Mutating a minibinder against the bacterial ATPase SufC

The target was SufC, a bacterial Fe-S cluster assembly ATPase.

Target sequence: MSALLEVKNLHSRIAEREILKGIDLTVKAGEIHIIMGPNGAGKSTLAYTLMGHEAYEVTAGDAFLDGQELLNMRVDERAKAGLFMSFQTPEIIPGVTVENFLRTAKVAVTGQAQKVIPFKRELMKNMDLLNMDVKYASRYLNEGFSGGEKKKNEILQMLTLQPKVAILDETDSGLDVDAIKVVADGVKAFANDTNAIIVITHYDKLLSYLDPDYVHILVDGKFVKTGGAELTKVINEQGFEAFLEK

Starting binder sequence: SIKKRIRKKFDKVKKKVVDFFPELKKKKEEKADDDDDDDDDDDLDDDYTPEILENVLELLAYMAGLFNFKQ

Backbone model:
Amino acid sequence: MSALLEVKNLHSRIAEREILKGIDLTVKAGEIHIIMGPNGAGKSTLAYTLMGHEAYEVTAGDAFLDGQELLNMRVDERAKAGLFMSFQTPEIIPGVTVENFLRTAKVAVTGQAQKVIPFKRELMKNMDLLNMDVKYASRYLNEGFSGGEKKKNEILQMLTLQPKVAILDETDSGLDVDAIKVVADGVKAFANDTNAIIVITHYDKLLSYLDPDYVHILVDGKFVKTGGAELTKVINEQGFEAFLEK
Amino acid sequence: SIKKRIRKKFDKVKKKVVDFFPELKKKKEEKADDDDDDDDDDDLDDDYTPEILENVLELLAYMAGLFNFKQ
């Protein structure tokens, strides 16, 4: 059974500083993976490198998404191939509504026309699942959104665009209990037998809502331990010190 | 600098996307004058170019953080 995402010996650097020092990661359809680690271990660097952030230089290794070589693709090609990452820099885009942006993005990723009325019905269903006021569909993207509305909008995009692999970088999600529940509910609604999710987080509350298949501990640019959900309890009780000496 | 170059690319893509959507906004406002939900014209295919589809996906990637510098 082939992997949906396969990362092989991935090395990545920024400003001549090597951050990823040989990452191996295999993600199969239907799996939920957690990546944890101390600050500075390279958690967000892994996501940015896979997304094609041009400041992050791949110096060795390979990555494949659904059998397609990923590292040579442009950022738009990676999105079309089915890679998604939650918003980290929600810029206001005046004149472009949430609805129009998402409908156009869905055309781009699927290659299929998205008729206005059926798409709006789908979007409103996803908004209802997230307890979003449907009036936000006609707001300009990111304009005037509170922190909670921004989080719901990020999940709305994942639910609507239906990527093959979604990366949720929640390292900056903070302590908002409501936002944590939004992410957890969104993951449960999104996850199915054909997609996969990678969540980058260290918040125990979020982890308690998820049922991960694998948990990976990243230290100094390498995965030093991979295990099941029980590993999150080890980290909660002992911190990352348990994994540093090796 | 790489930060300035990335910001210039983002601003250029953003402008292309913003400039495209006045046509869709204008079309939607004309339909909104009638609150009737049986507008069959809303089901017509859009005239998207390959460029706008690429630009929208580029914008999505940039908002995902492709001009942030995290570890």
């Amino acid at each position: 059974m082939s992997a949906l995402l396969e990362v092989k010996n991935l090395h990545s650097r920024i400003a001549e500083r090597e951050i990823l020092k040989g990452i191996d990661l295999t993600v199969k359809a239907g799996e939920i993976h957690i990546i944890m680690g101390p600050n500075g271990a390279g958690k967000s660097t892994l996501a940015y490198t896979l997304m094609g952030h041009e400041a992050y230089e791949v110096t060795a290794g390979d990555a494949f998404l659904d059998g397609q070589e990923l590292l040579n693709m442009r950022v738009d090609e990676r999105a079309k191939a089915g890679l998604f990452m939650s918003f980290q820099t929600p810029e206001i885009i005046p004149g472009v509504t949430v609805e129009n942006f998402l409908r156009t993005a869905k055309v781009a990723v699927t290659g299929q026309a998205q008729k206005v009325i059926p798409f709006k019905r789908e979007l409103m269903k996803n908004m209802d699942l997230l307890n979003m006021d449907v009036k936000y569909a006609s707001r300009y993207l990111n304009e005037g959104f509170s922190g909670g509305e921004k989080k719901k909008n990020e999940i709305l995009q994942m639910l609507t665009l239906q990527p093959k692999v979604a990366i949720l970088d929640e390292t900056d999600s903070g302590l908002d209990v409501d936002a944590i529940k939004v992410v957890a509910d969104g993951v449960k609604a999104f996850a199915n037998d054909t997609n996969a999710i990678i969540v980058i987080t260290h918040y125990d509350k979020l982890l308690s809502y998820l049922d991960p298949d694998y948990v990976h501990i990243l230290v100094d640019g390498k995965f030093v331990k991979t295990g099941g959900a029980e590993l999150t309890k080890v980290i909660n009780e002992q911190g990352f010190e348990a994994f540093l000496e090796k | 600098s790489i930060k300035k170059r990335i910001r210039k690319k983002f601003d250029k893509v953003k402008k292309k996307v913003v400039d495209f959507f006045p046509e869709l906004k204008k079309k939607k406002e004309e339909k909104a004058d009638d609150d009737d939900d049986d507008d069959d014209d809303d089901d017509l295919d859009d005239d998207y170019t390959p460029e706008i589809l690429e630009n929208v996906l580029e914008l999505l990637a940039y908002m995902a953080g492709l001009f942030n510098f995290k570890q």

All structures were computed models, and all binding outcomes were predictions drawn from them, not measurements.

1. After p.Asp45Gln and p.Glu54Arg, the binder was predicted to bind tighter and became the running best. Its Glu54 had formed a salt bridge with target Arg74 but sat near the negative Asp76. Arg54, in helix 3, lay against Asp76 instead, with Arg74 now the like-charged neighbor. Binder Gln45 made no lasting contact. Relieving repulsion from Asp76 may have helped, although neither mutation was tested alone.

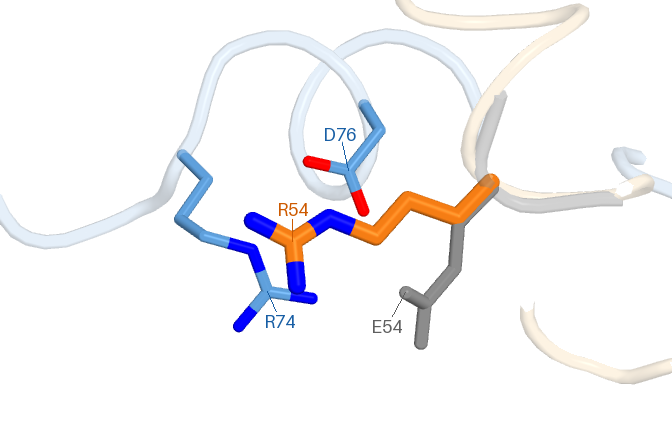
Binder p.Glu54Arg, with the old side chain gray, the new one orange, and target Arg74 and Asp76 blue. Each close-up shows one of several predicted models, with close polar atoms joined by dashes; the text goes by what most predictions agree on, which may be fewer bonds.

2. It seemed that p.Asp43Glu and p.Asp46Ser were inconsequential for predicted binding, so the running best stayed. These helix 2 positions gave up a contact with target Lys115 and a salt bridge to Arg103. Either those contacts mattered little, or new ones from binder Asp41 and Gln45 compensated.

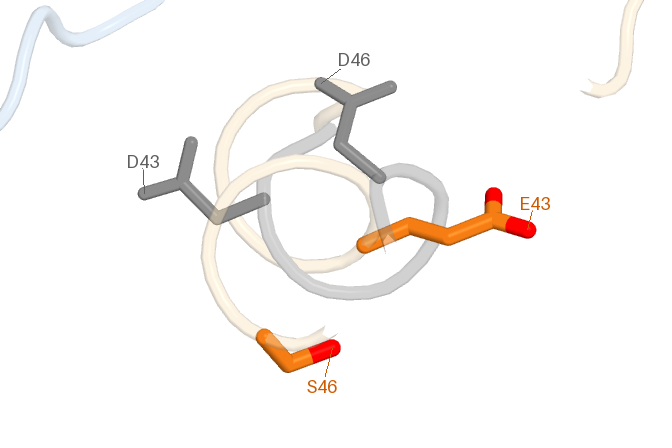
Binder p.Asp43Glu and p.Asp46Ser, old binder overlaid on the new pose, with no target residue close enough to draw.

3. What p.Arg5Lys, p.Lys14Ile, p.Leu60Ile and p.Asn68Arg did to predicted binding was weaken it greatly. Binder positions 5 and 14, in helix 1, lost their salt bridges to target Glu54 and Glu91. Binder Ile60 kept target Phe101 but no longer reached Phe87 or Leu161, and binder Arg68 lacked asparagine's hydrogen bond to target Tyr48. Any of these losses could have contributed.

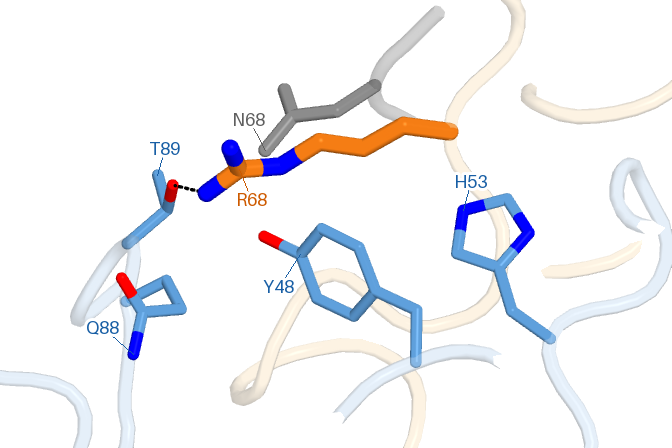
Binder p.Asn68Arg near target Tyr48, His53, Gln88 and Thr89, old binder overlaid on the new pose.

4. Had p.Ile6Leu, p.Leu53Val, p.Arg54Met and p.Gln71Lys gone ahead, predicted binding would have fallen far below the running best. The variant could not be placed reliably on the target, leaving the cause unclear. Previously, binder Leu53 had rested on target Val107 and Ala108, and the binder's terminal Gln71 on target Ile19 and Gly40.

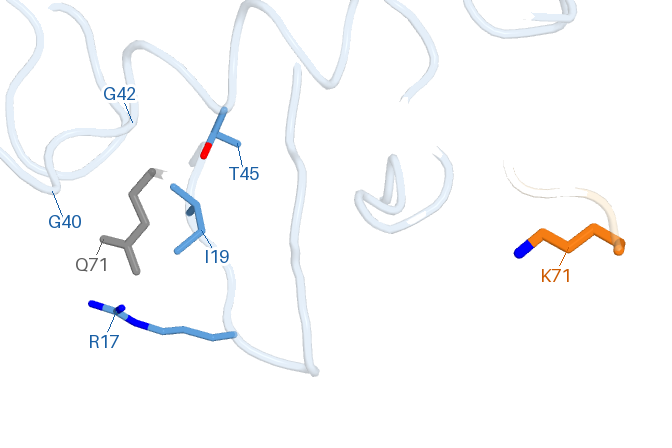
Binder p.Gln71Lys, overlaid on the earlier pose, near target Arg17, Ile19, Gly40, Gly42 and Thr45.

5. The binder bearing p.Arg54Glu and p.Glu58Arg fell far short of the running best in the predictions, with no dependable binding geometry. Binder Glu58 had sat near target Asp76, so arginine looked complementary there, but the pair also returned an acid to position 54. Simple charge pairing did not explain so large a drop.

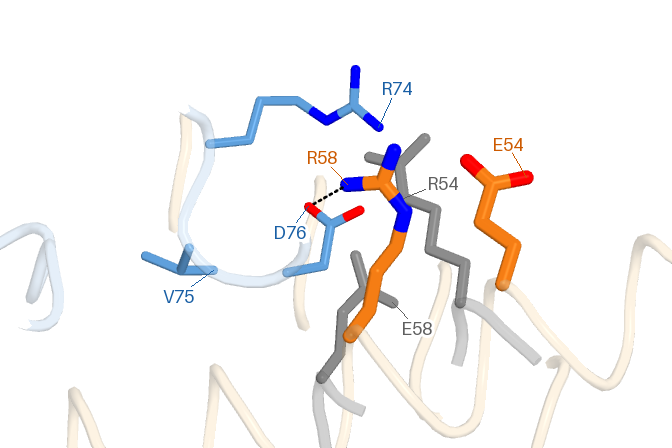
Binder p.Arg54Glu and p.Glu58Arg beside target Arg74, Val75 and Asp76.

6. What p.Arg7His, p.Asp42Leu, p.Asp46Leu and p.Val56Phe did, basically, was sharply reduce predicted binding. Binder Arg7 and Asp46 had formed salt bridges with target Glu91 and Arg103, while binder Val56 had fitted against target Phe101, Thr104 and Ala105. Lost charges or an oversized ring might have been responsible, but the model was too uncertain to tell.

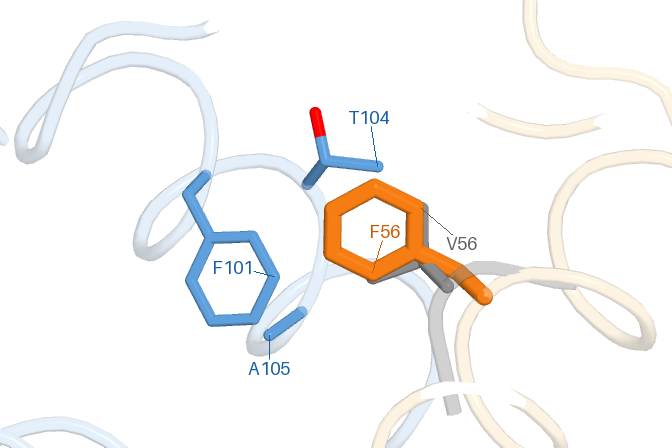
Binder p.Val56Phe beside target Phe101, Thr104 and Ala105.

7. After p.Asp35Leu, p.Tyr48Met, p.Leu60Arg and p.Met63Leu, the binder was expected to bind tighter, and all four entered the running best. Like leucine before it, binder Arg60 touched target Phe87 and Phe101, but it also reached Phe84 and hydrogen-bonded to Gln157 and the Met85 backbone. Arginine can lay its long stem against rings while its tip finds polar partners, which plausibly helped, though no mutation was isolated. Binder Leu63 packed less widely than methionine but kept the backbone hydrogen bonds to target Gln88 and Thr89. Binder Met48 stayed on target Thr104 and Val107 without tyrosine's hydrogen bonds, and position 35 remained uninvolved.

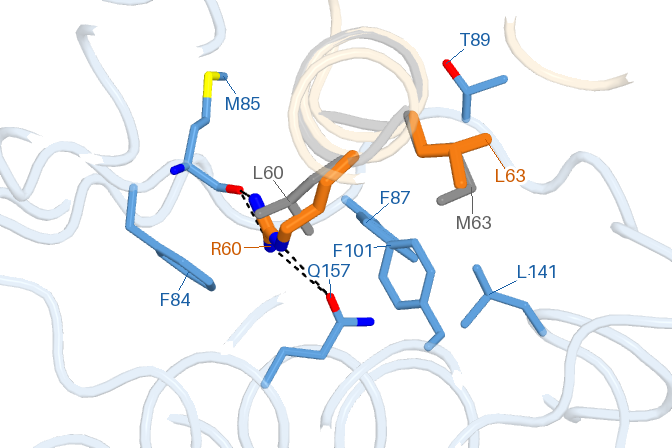
Binder p.Leu60Arg and p.Met63Leu among target Phe84, Met85, Phe87, Thr89, Phe101 and Gln157.

8. It seemed that p.Lys14Phe, p.Phe21Gln, p.Ala64Leu and p.Leu66Tyr were highly unfavorable to predicted binding. The binder shifted: its Phe14 could not form lysine's salt bridge to target Glu91, its Gln21 largely left the target patch around Val96, and its Tyr66 lost target His53 and Val75. Binder Leu64 met target Phe87 instead of Met85, and the backbone bonds of neighboring Leu63 disappeared, perhaps through crowding.

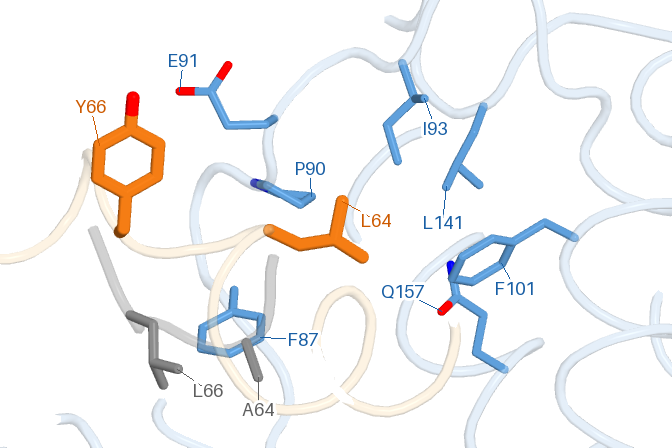
Binder p.Ala64Leu and p.Leu66Tyr near target Phe87, Glu91 and Ile93, old binder overlaid on the new pose.

9. The effect of p.Gln45Met, p.Leu53Asn, p.Arg60Tyr and p.Tyr62Ala on modeled binding was to weaken it severely. Binder Tyr60 retained the aromatic contacts and the bond to target Met85, but not the bond to Gln157. Binder Asn53 lost target Val107, suggesting that a polar amide suited this hydrophobic spot poorly. Position 62 only grazed the target in either form.

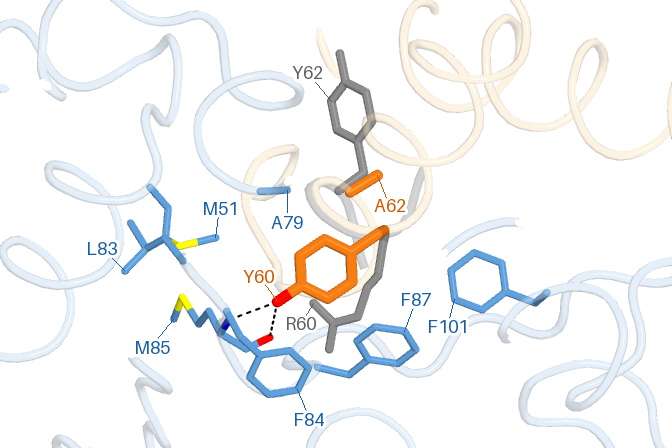
Binder p.Arg60Tyr and p.Tyr62Ala with target Ala79, Phe84, Met85, Phe87 and Phe101.

10. If p.Met48Gln, p.Arg54Tyr, p.Glu58Arg and p.Asn68Trp had gone ahead, the running best would have been the better predicted binder by far. The mutations removed binder Arg54, by then salt-bridged to target Asp76, and the binder's Asn68 amide, hydrogen-bonded to target Tyr48. No trustworthy complex emerged to show what replaced them.

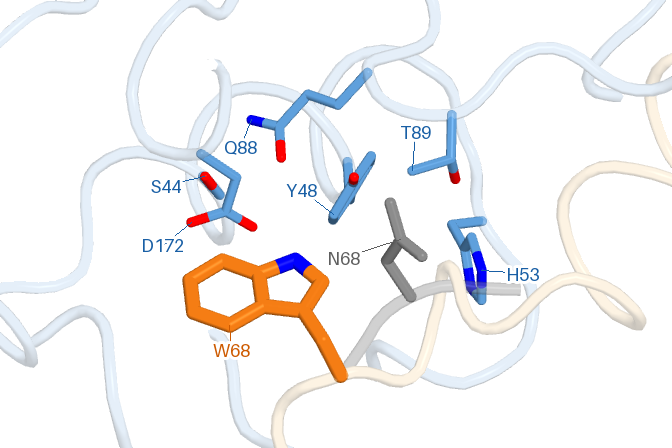
Binder p.Asn68Trp near target Ser44, Tyr48, His53, Gln88 and Thr89.

11. The binder bearing p.Gly65Met and p.Phe69Val performed like the running best in the predictions and was not kept. In the binder's tail, Met65 packed against target Tyr48, Met51 and His53, where glycine had made little contact. Binder Val69 held target Ile14 but lost His53 and Ala55, so gains and losses may have canceled.

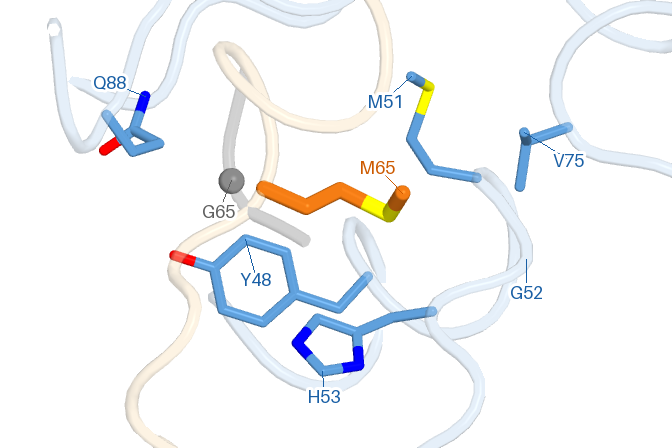
Binder p.Gly65Met beside target Tyr48, Met51, Gly52 and His53.

12. Basically, p.Asp40Val, p.Leu57Phe, p.Leu63Asn and p.Gln71Trp cut predicted binding steeply and left the binder's placement uncertain. Binder Leu57 had nestled among target Ala79, Ala105, Ala108 and Val109, where a ring may have been too large. Asparagine was probably also a poor substitute for binder Leu63 against the hydrophobic target residues Phe87 and Ile93.

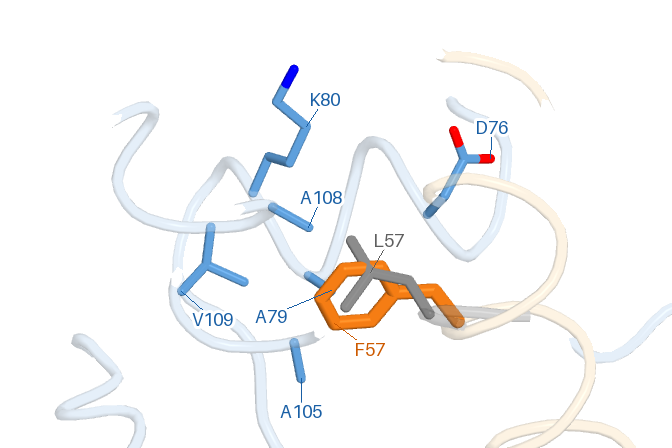
Binder p.Leu57Phe among target Asp76, Ala79, Lys80, Ala105, Ala108 and Val109.

13. After p.Asp42Trp, p.Arg54Tyr, p.Leu59Phe and p.Leu66His, the binder was predicted to bind much more loosely. Its Asp42 and Arg54 had paired with target Arg103 and Asp76, salt bridges that neutral rings cannot make. Its Leu59 had lain on target Ile93 and Phe101. Without a reliable new structure, the blame could not be divided.

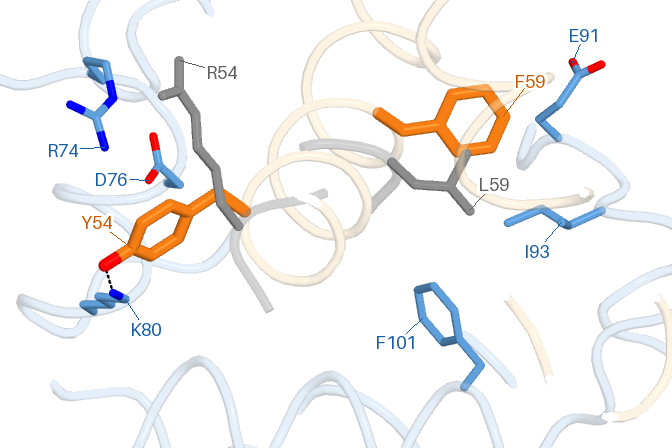
Binder p.Arg54Tyr and p.Leu59Phe with target Arg74, Asp76, Ile93 and Phe101.

14. Placed in the running best, p.Asp39Glu, p.Arg54Tyr, p.Leu57Gln and p.Leu63Glu seemed very unfavorable to computed binding, and gave no credible arrangement. Binder Leu57 and Leu63 had both covered largely nonpolar target surface. Burying an amide or an acid there would probably cost hydration with little in return.

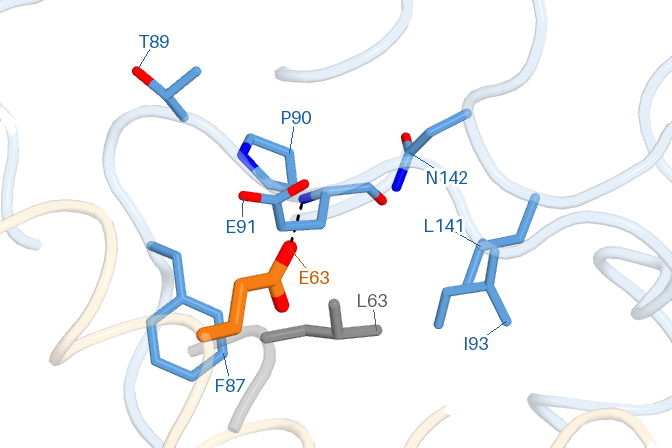
Binder p.Leu63Glu near target Phe87, Thr89, Glu91, Ile93 and Leu141.

15. What p.Ala61Gln and p.Gly65Met did to predicted binding was leave it about as it was, and neither was carried forward. Binder Ala61 had touched only target Val75; glutamine added Met51, Ala79 and a hydrogen bond to the Val75 backbone. Binder Met65 gained a backbone bond to target His53 as binder Asn68 lost its own. This region apparently accepted larger side chains without rewarding them.

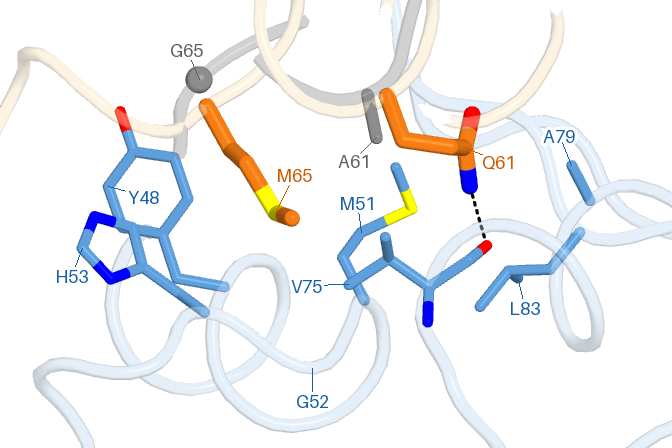
Binder p.Ala61Gln and p.Gly65Met beside target Tyr48, Met51, His53, Val75 and Ala79.

16. Had p.Val17Gly and p.Lys70Ile been adopted, expected binding would have been far weaker. The binder moved, and position 70 lost its backbone hydrogen bonds to target Thr45 and Tyr56. Binder Val17 had only brushed target Val96, but glycine can destabilize a helix, which might explain why helix 1 also lost its Arg7 salt bridge to target Glu91.

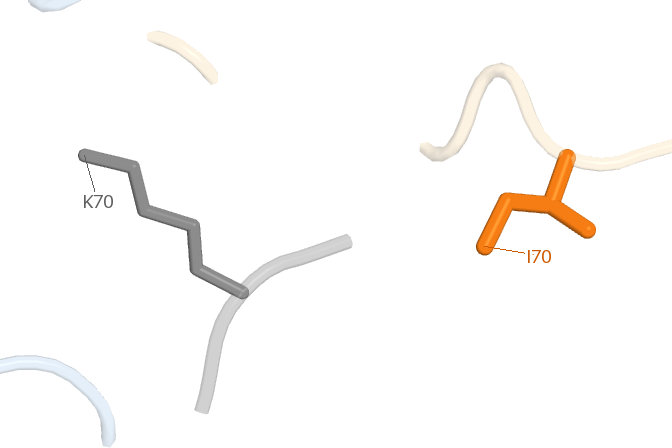
Binder p.Lys70Ile, old binder overlaid on the new pose, with no target residue close enough to draw.

17. The binder bearing p.Glu58Asp, p.Leu63Lys, p.Ala64Leu and p.Lys70Arg heavily underperformed the running best in predicted binding. Its Lys63 gained a salt bridge to target Glu154 but lost Ile93 and the backbone bonds to Gln88 and Thr89. Binder Leu64 again traded target Met85 for Phe87, and binder Arg70 found no stable partner. The new charge pair apparently could not offset these losses.

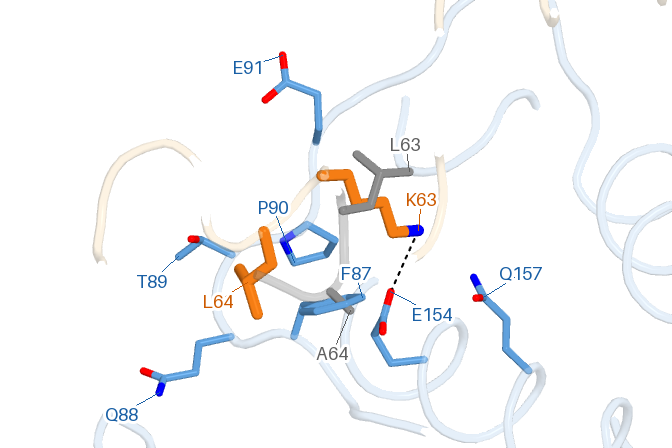
Binder p.Leu63Lys and p.Ala64Leu near target Phe87, Gln88, Thr89 and Glu154.

The best design overall came from trial 7. It carried p.Asp35Leu, p.Asp45Gln, p.Tyr48Met, p.Glu54Arg, p.Leu60Arg and p.Met63Leu, had a confidently modeled interface, and was predicted to bind better than the start.

Final binder sequence: SIKKRIRKKFDKVKKKVVDFFPELKKKKEEKADDLDDDDDDDDLQDDMTPEILRNVLELRAYLAGLFNFKQ

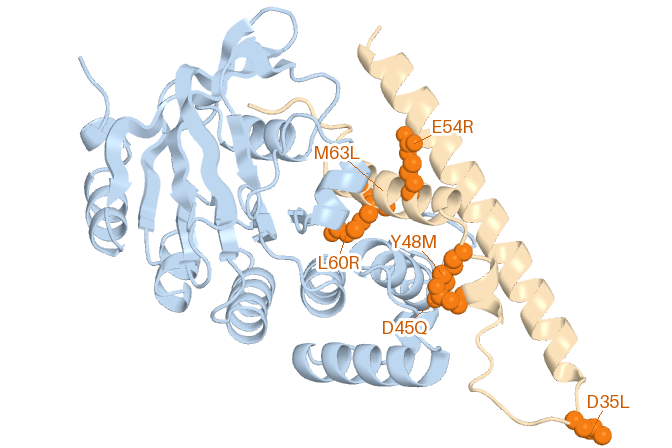
The final complex, with the target pale blue, the binder pale orange, and side chains that differ from the start as orange spheres.

The predictions favored a binder centered on helix 3, with aliphatic side chains at 53, 56, 57, 59 and 63 covering the target surface around Phe87, Ile93, Phe101 and Ala108. They favored designs with arginine at binder position 54, beside target Asp76, and at 60, where it combined aromatic contacts with hydrogen bonds. In helix 1, the best design retained Arg7 and Lys14 facing target Glu91, and Phe21 covering target Val96. Backbone hydrogen bonds anchored binder position 63 and the tail.

Extra bulk at binder positions 61 and 65 brought no net predicted gain. The predictions disfavored variants with polar residues at 53, 57 or 63, rings at 54, 56, 57 or 59, arginine at 58, leucine at 64, or a replacement for Lys14 or Lys70. Because these mutations always came in groups, each remained a suspect rather than an established cause.